Mutations in a minibinder against a Levilactobacillus OB-fold protein

The target is an OB-fold protein from Levilactobacillus, possibly a single domain of it: MSLDDFIGNPERYEGKNIKTSGTVSYIQRESDNNTMDYVVLNNSDDSAATVTEIEVEDMHDNHITEGDNITVEGGGLTQTVKLHGKTLKSDIIVDSVIVN

The starting minibinder is: MEKRKLSPSERRWVRRMRRRLLYFARAAGIPPGGELSPDQARAIFSSNGFSASTIEVFLEMRASQ

A model of the two together, with the target as the first chain:
């Protein structure tokens, strides 16, 4: 599915399996008792973005860094998250990730 | 009627939402002593920016297990 469809309509995909792609624009490493990193994915023209949450193990194993184009599959949700001066309103809890 | 069976992806989503709930509860000083009540989950998730619709979907799916 398209990233734009998800970002524009996140309430349609709550708890539903989503497979989509985007460009990594920001990574916030979670500390302490969290095993997921926050990864911001931009659409193709950088006009919109969503948060994703990717296991630290998957981040390491796939060498995910800013600028990568990745495909994620996981469950959608609606959450307001402020990251690095941006306010984002959707999230995907990622089950699997591929660097394209 | 509520869903009685969750798909594999729904079960994973609920499990990960439970982990998120416990993480936020611990950050708020609430020790885990078992499953948090629906009212506790609503308070914790809403304080962390989750929408009411996401919270209710989670509670419905959790109750179906």
């Amino acid at each position: 599915m398209s990233l734009d469809d998800f970002i524009g309509n996140p309430e349609r995909y709550e708890g539903k399996n989503i497979k989509t792609s985007g460009t990594v624009s920001y990574i916030q490493r979670e500390s302490d008792n969290n095993t997921m990193d926050y990864v911001v994915l931009n659409n193709s023209d950088d006009s919109a973005a969503t948060v994703t949450e990717i296991e630290v193990e998957d981040m390491h194993d796939n060498h995910i860094t800013e600028g990568d184009n990745i495909t994620v599959e996981g469950g959608g949700l609606t959450q307001t998250v402020k990251l690095h001066g941006k306010t984002l309103k959707s999230d995907i809890i990622v089950d699997s990730v591929i660097v394209n | 009627m509520e869903k009685r069976k969750l798909s594999p992806s729904e079960r994973r989503w609920v499990r990960r939402m439970r982990r998120r709930l416990l993480y936020f509860a611990r950050a708020a000083g609430i020790p885990p002593g078992g499953e948090l009540s629906p009212d506790q989950a609503r308070a914790i998730f809403s304080s962390n920016g989750f929408s009411a619709s996401t919270i209710e979907v989670f509670l419905e799916m959790r109750a179906s297990q």

All structures and binding effects here are computed predictions, not experimental measurements.

1. The first mutant changes the binder's serine 53 to arginine and threonine 54 to asparagine, both in helix 3. Each original residue hydrogen-bonds to target Glu14, and Thr54 also bonds to the backbone of target Thr78. With these mutations, the binder likely ranks far below the parent sequence, here the starting design. No reliable pose emerges. Disrupting this network of small hydroxyl side chains is a plausible cause, though either mutation could be responsible.

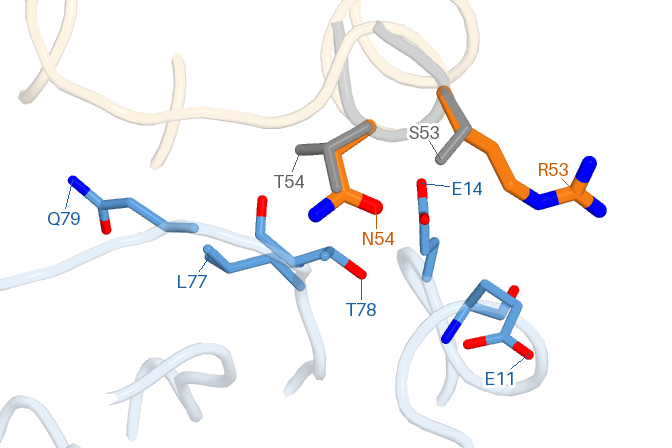
Serine 53 to arginine and threonine 54 to asparagine, overlaid on the earlier design's pose near target Glu14 and Thr78, with old side chains gray, new ones orange and target residues blue. In every panel, a dashed line is a polar contact in that particular model; the text follows the consensus of the predictions, so the two can differ.

2. Next come arginine 16 to leucine and methionine 61 to aspartate. From helix 1, Arg16 forms salt bridges with target Glu55 and Asp95, rests on Ile93 and hydrogen-bonds to the Val94 backbone. Met61, in helix 3, covers target Gly15. Upon mutation, the complex is predicted to form far less readily. The model cannot place the binder with confidence. Lost charge pairing and an acid replacing a nonpolar contact are both suspects.

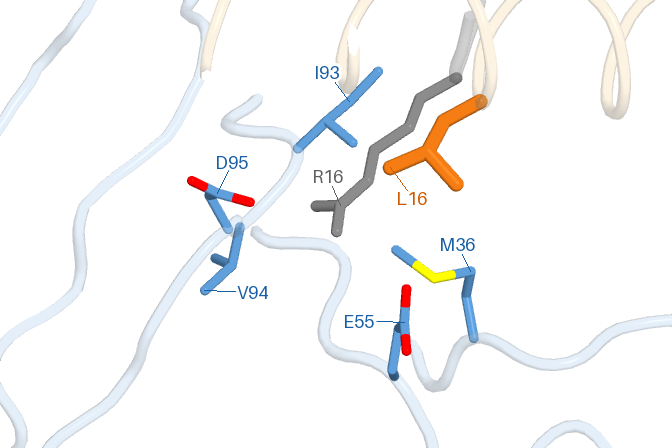
Arginine 16 to leucine, with target Glu55, Ile93, Val94 and Asp95.

3. This mutant changes alanine 43 to glutamate in helix 2, where the alanine has no lasting contact with the target. Swap in glutamate and the binder is expected to bind much like the parent sequence, which is retained. Glu43 also stays clear of the target, presumably why its charge matters so little.

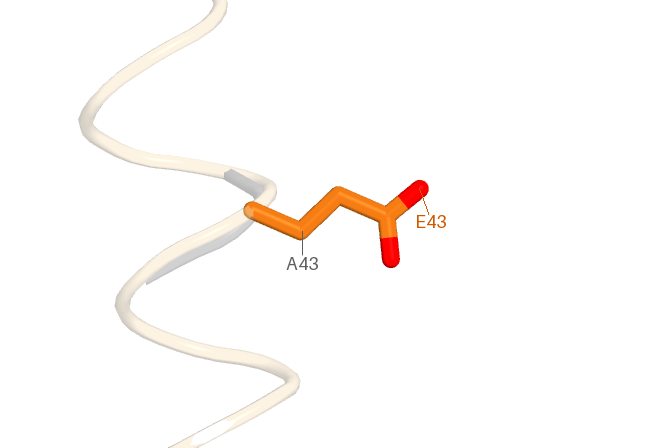
Alanine 43 to glutamate, with no target residue near enough to draw.

4. Helix 1 receives two mutations, glutamate 10 to proline and methionine 17 to isoleucine. Glu10 grazes target Gly15, while Met17 lies against target Ile93. The mutant seems, in the model, to bind far less strongly than the parent sequence. Its placement is uncertain. Proline may disturb the helix, or branched isoleucine may fit where methionine does only awkwardly; the pair cannot tell us which.

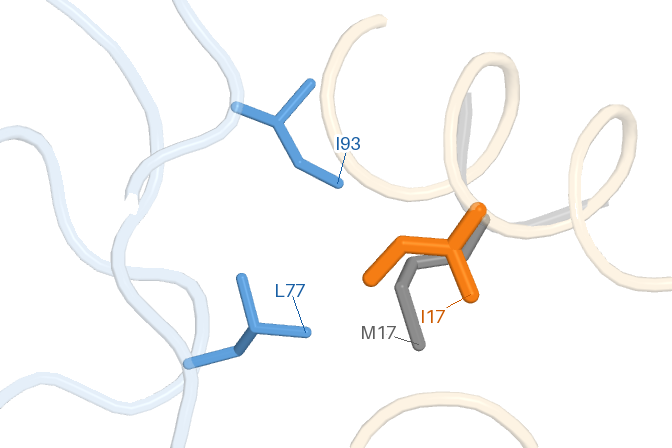
Methionine 17 to isoleucine, beside target Leu77 and Ile93.

5. Here we change glutamate 2 to proline and arginine 16 to histidine. Glu2 sits in the N-terminal loop without steady target contact, whereas Arg16 engages target Glu55, Ile93, Val94 and Asp95. On this prediction, the mutations would make binding stronger, and the mutant becomes the parent sequence. Pro2 makes no steady contact either, and His16 keeps only the packing on Ile93. The contacts do not explain a gain that comes with losing two salt bridges, and neither mutation can be credited alone.

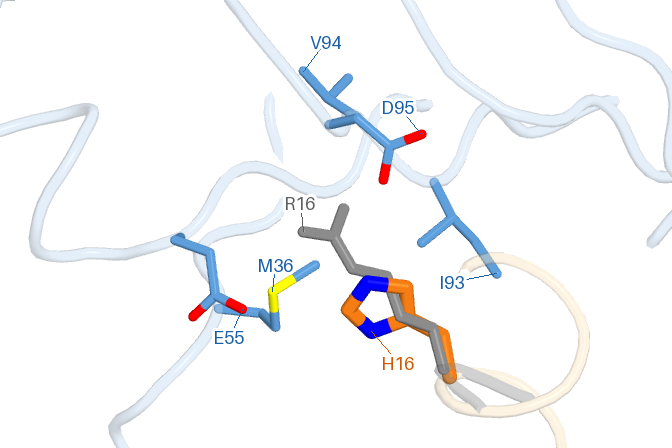
Arginine 16 to histidine, among target Met36, Glu55, Ile93, Val94 and Asp95.

6. We now change tyrosine 23 to alanine, removing a helix 1 ring that leans on target Asp32. With alanine, the binder likely ranks alongside the parent sequence, so tyrosine stays. Ala23 has no persistent target contact, which suggests that the ring's touch on this acidic loop contributes little in this background.

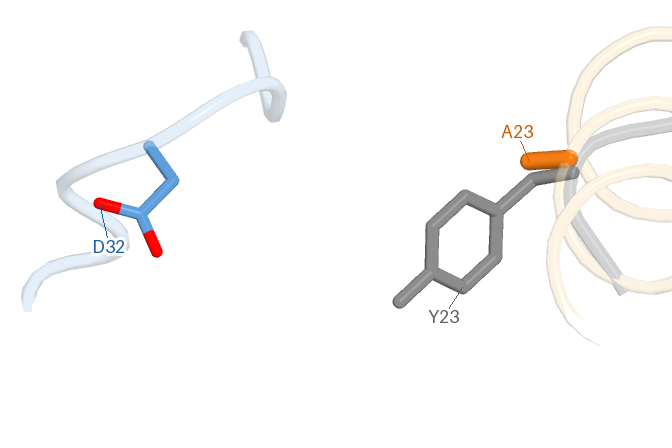
Tyrosine 23 to alanine, next to target Asp32.

7. This mutant changes histidine 16 to lysine, at a position where histidine only packs against target Ile93. Upon this mutation, the complex is predicted to form more readily, and lysine is carried forward. Lys16 keeps that packing, restores the salt bridges to target Glu55 and Asp95, and hydrogen-bonds to the Val94 backbone. Binder Arg20 and Tyr23 also gain packing on target Glu53 and Asn34, respectively. Lysine probably suits the site because its hydrocarbon stem lies on Ile93 while its amine reaches both acids. Arginine made the same contacts, however, so charge pairing cannot be the whole story.

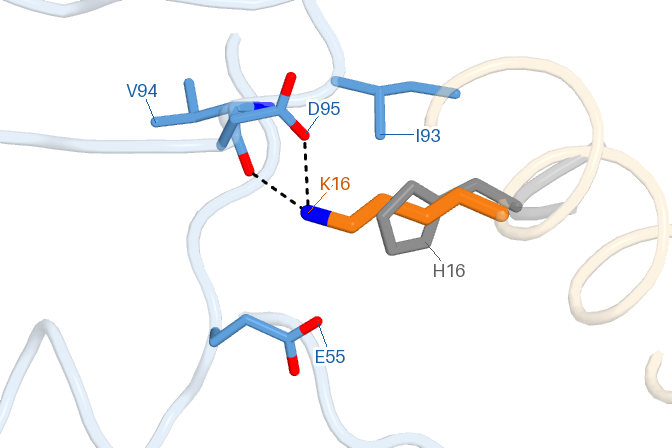
Histidine 16 to lysine, with target Glu55, Ile93, Val94 and Asp95.

8. The next pair is serine 9 to threonine and threonine 54 to phenylalanine. Ser9, in helix 1, touches target Asn17. Thr54 packs against target Glu14 and Leu77 and hydrogen-bonds to Glu14 and the Thr78 backbone. Swap these in and the binder ends up far weaker in the prediction. No dependable pose is found. Phenylalanine is bulky and lacks a hydroxyl, and both replacements of Thr54 accompany an uncertain pose, so I suspect that position, although neither is tested alone.

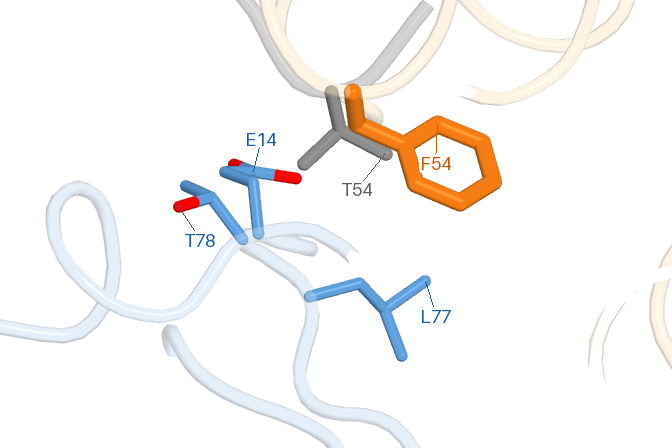
Threonine 54 to phenylalanine, beside target Glu14, Leu77 and Thr78.

9. This mutant combines alanine 27 to lysine in helix 1 with proline 38 to aspartate in helix 2. Neither original residue has a steady target contact. It seems from the model to bind more strongly than the parent sequence, and both mutations are kept. Lys27 forms a salt bridge with target Asp32, while Asp38 stays off the interface. Binder Tyr23 shifts from target Asn34 to Glu30 and Asp32. A long basic side chain reaching this acidic loop is an attractive explanation, but Asp38 may contribute indirectly.

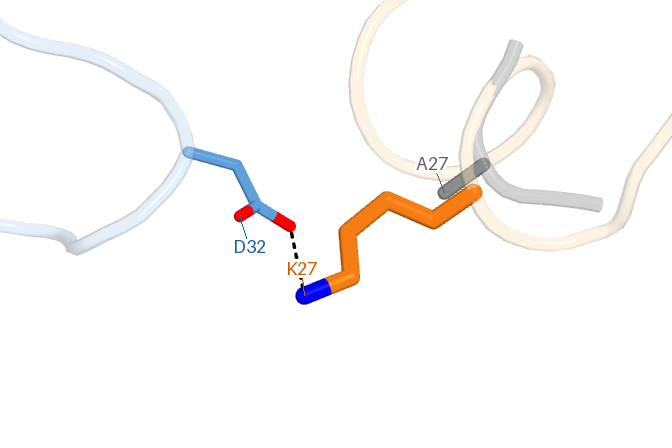
Alanine 27 to lysine, near target Asp32.

10. Now we change tryptophan 13 to threonine and serine 51 to threonine. Trp13, in helix 1, covers target Gly15 and Gly75 and hydrogen-bonds to the Gly76 backbone. The loop residue Ser51 bonds to target Glu14 and the Thr78 backbone. On this prediction, binding would be much weaker. Thr51 preserves the serine's contacts, but Thr13 touches only Gly75, and binder Lys16 loses its bonds to Val94 and Asp95. The tryptophan is the likelier loss, since glycines leave an open surface that a broad ring can cover.

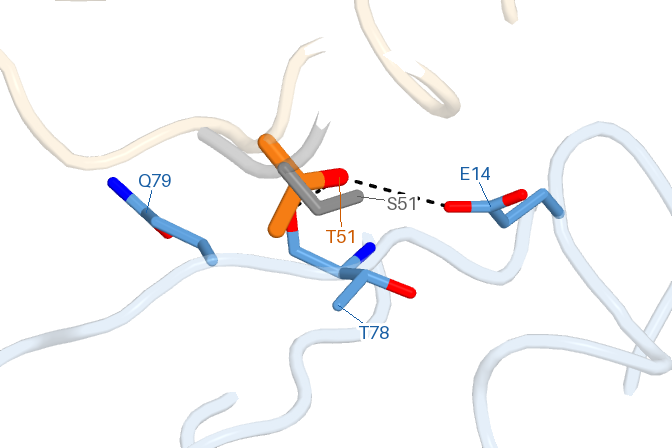
Serine 51 to threonine, with target Glu14, Thr78 and Gln79.

11. Here the mutations are lysine 16 to methionine and asparagine 48 to glutamate. Lys16 bridges target Glu55 and Asp95, and Asn48, in helix 2, hydrogen-bonds through its backbone to target Gln79. With both, the binder likely ranks far below the parent sequence. Glu48 keeps the backbone bond, while Met16 packs on target Met36 and Ile93 but loses lysine's polar contacts. Nonpolar packing probably cannot replace them, though the added acid at 48 may share the blame.

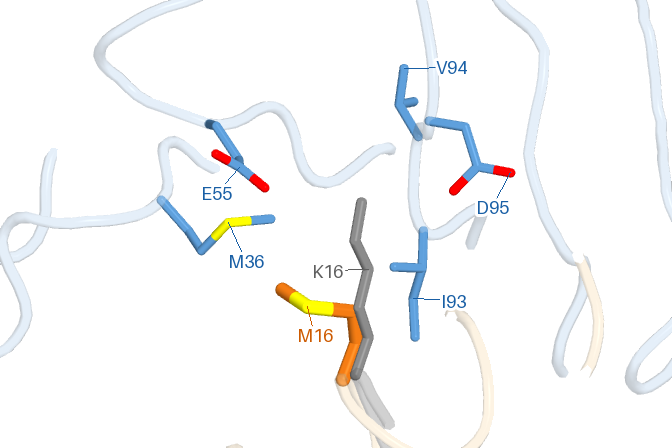
Lysine 16 to methionine, among target Met36, Glu55, Ile93, Val94 and Asp95.

12. This mutant changes arginine 12 to aspartate and phenylalanine 24 to tryptophan, both in helix 1. Arg12 forms a salt bridge with target Asp95, and Phe24 only brushes target Gln79. Upon mutation, the modelled complex forms far less readily. Asp12 now puts a negative charge close to Asp95, and Trp24 has no consistent contact. Binder Ser51 and Thr54 also lose some contact with target Glu14. Turning attraction into repulsion is the likeliest cause, though it is not isolated.

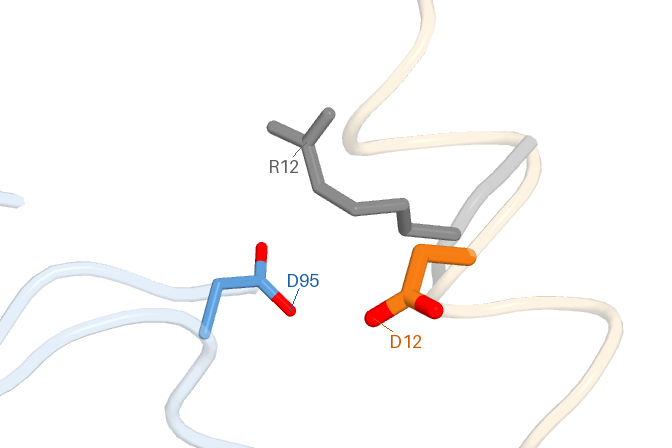
Arginine 12 to aspartate, beside target Asp95.

13. We next pair lysine 27 to arginine with glycine 49 to asparagine. Lys27 pairs with target Asp32, and Gly49, in a loop, shares a backbone hydrogen bond with target Thr80. Swap these in and the expected result is a weaker binder. Both interactions survive, and Asn49 adds packing on Thr80, but binder Tyr23 and Thr54 lose packing on target Glu30 and Glu14, respectively. The contacts give no clear reason; perhaps the loop needs glycine's conformational freedom.

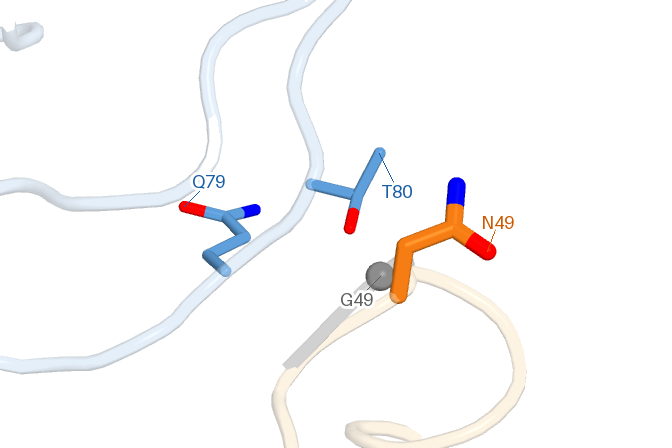
Glycine 49 to asparagine, by target Gln79 and Thr80.

14. This time the only mutation is glutamate 10 to valine, where the glutamate just skims target Gly15. The mutant seems to bind far less strongly than the parent sequence in the prediction. Val10 skims Gly15 too, and the only lost contact is the distant one between binder Tyr23 and target Glu30, which hardly explains the drop. Glu10 may instead stabilize the start of helix 1, an idea that also fits the earlier proline mutant.

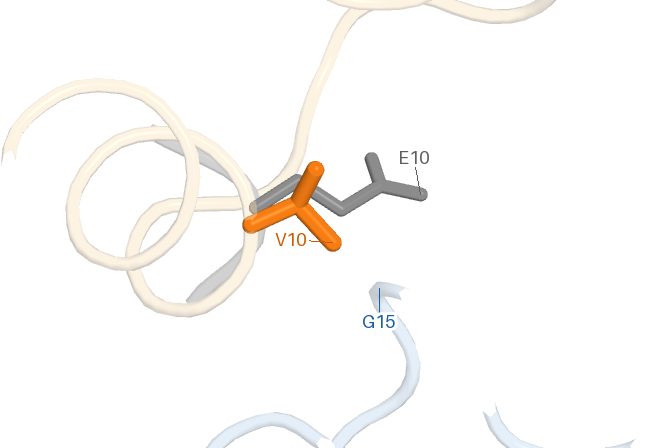
Glutamate 10 to valine, near target Gly15.

15. This mutant carries lysine 27 to leucine and serine 53 to glutamate. Lys27 has its salt bridge to target Asp32, and Ser53 its hydrogen bond to target Glu14. On this prediction, the mutations would weaken binding. Leu27 loses contact, Glu53 of the binder merely packs against Glu14, and neighboring Ser51 and Thr54 lose part of their hold on that target residue. Either the missing salt bridge or the crowding of two acids could account for this.

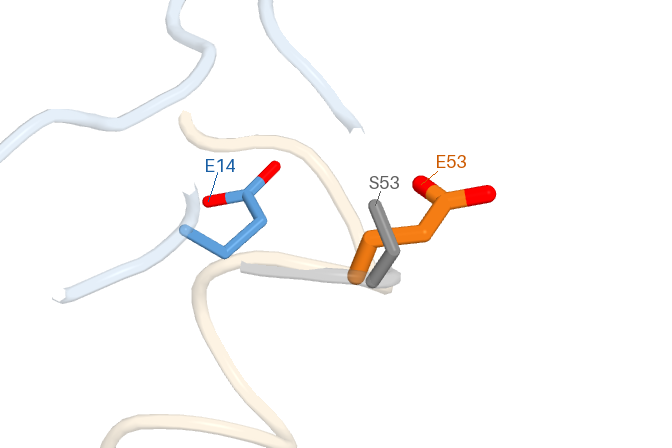
Serine 53 to glutamate, next to target Glu14.

16. Now we change lysine 16 to glutamate, reversing the charge that pairs with target Glu55 and Asp95. With glutamate, the binder likely ranks far below the parent sequence. Glu16 still lies on target Ile93, but both salt bridges and the bond to the Val94 backbone disappear. This single mutation suggests that an acid is poorly tolerated between the target's two carboxylates.

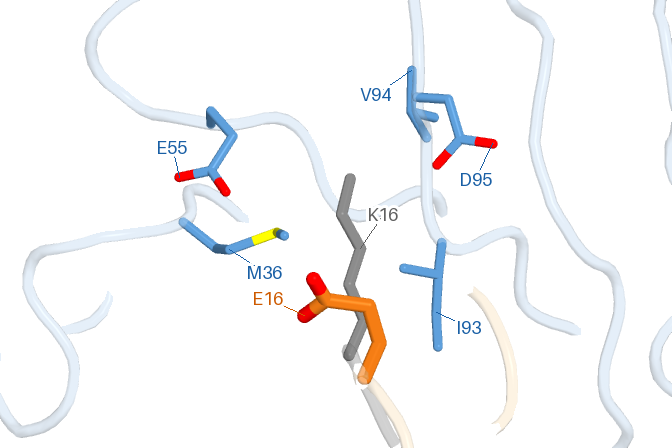
Lysine 16 to glutamate, among target Met36, Glu55, Ile93, Val94 and Asp95.

17. This mutant changes arginine 19 to histidine and arginine 26 to glutamine in helix 1. Arg19 forms a salt bridge with target Glu55, and Arg26 lightly touches target Asp32. Upon these mutations, the complex is predicted to form less readily. Neither new residue holds a contact, and binder Tyr23 slips off target Glu30 and Asp32. Removing two positive charges from an acidic face is the probable reason, though their shares cannot be separated.

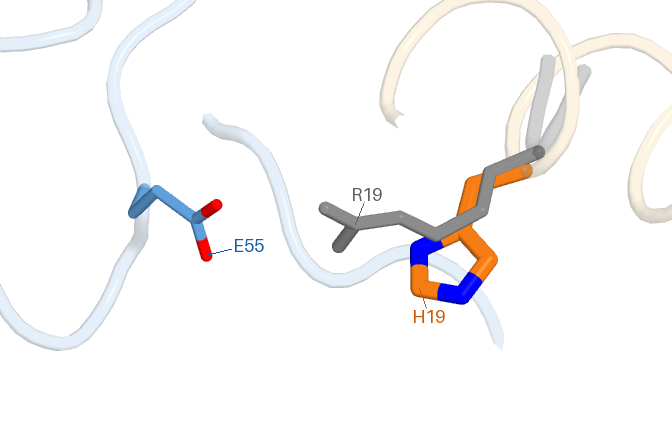
Arginine 19 to histidine, near target Glu55.

The best design is mutant 9, with a confidently modelled interface and a predicted ranking far above the start. It carries glutamate 2 to proline, arginine 16 to lysine, alanine 27 to lysine and proline 38 to aspartate: MPKRKLSPSERRWVRKMRRRLLYFARKAGIPPGGELSDDQARAIFSSNGFSASTIEVFLEMRASQ

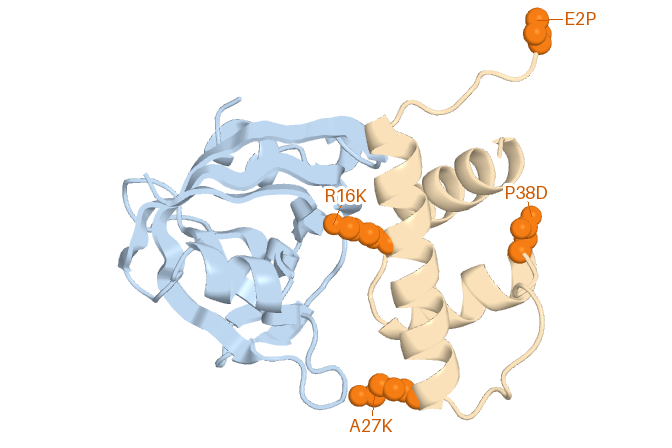
The final complex, with the target pale blue, the binder pale orange and the side chains that differ from the start as orange spheres.

Against this target, the predictions favor long basic side chains along binder helix 1: Arg12 for target Asp95, Lys16 for Glu55 and Asp95, Arg19 for Glu55, Arg20 for Glu30 and Glu53, and Lys27 for Asp32. The evidence is most direct for Lys16. They also favor a broad ring at binder position 13 over the target's glycines, with Met17 against Ile93. On the other side of the interface, binder Gly49 and Ser51 pair with the target backbone at Thr80 and Thr78, and the small hydroxyl residues Ser51, Ser53 and Thr54 gather around target Glu14.

The predictions argue against acids at binder positions 12 and 16, purely nonpolar residues at 16, larger side chains at 49, 53 and 54, and replacing Glu10 despite its slight contact. Much of this rests on paired mutations and remains inference. Binder positions 23 and 43 appear more forgiving.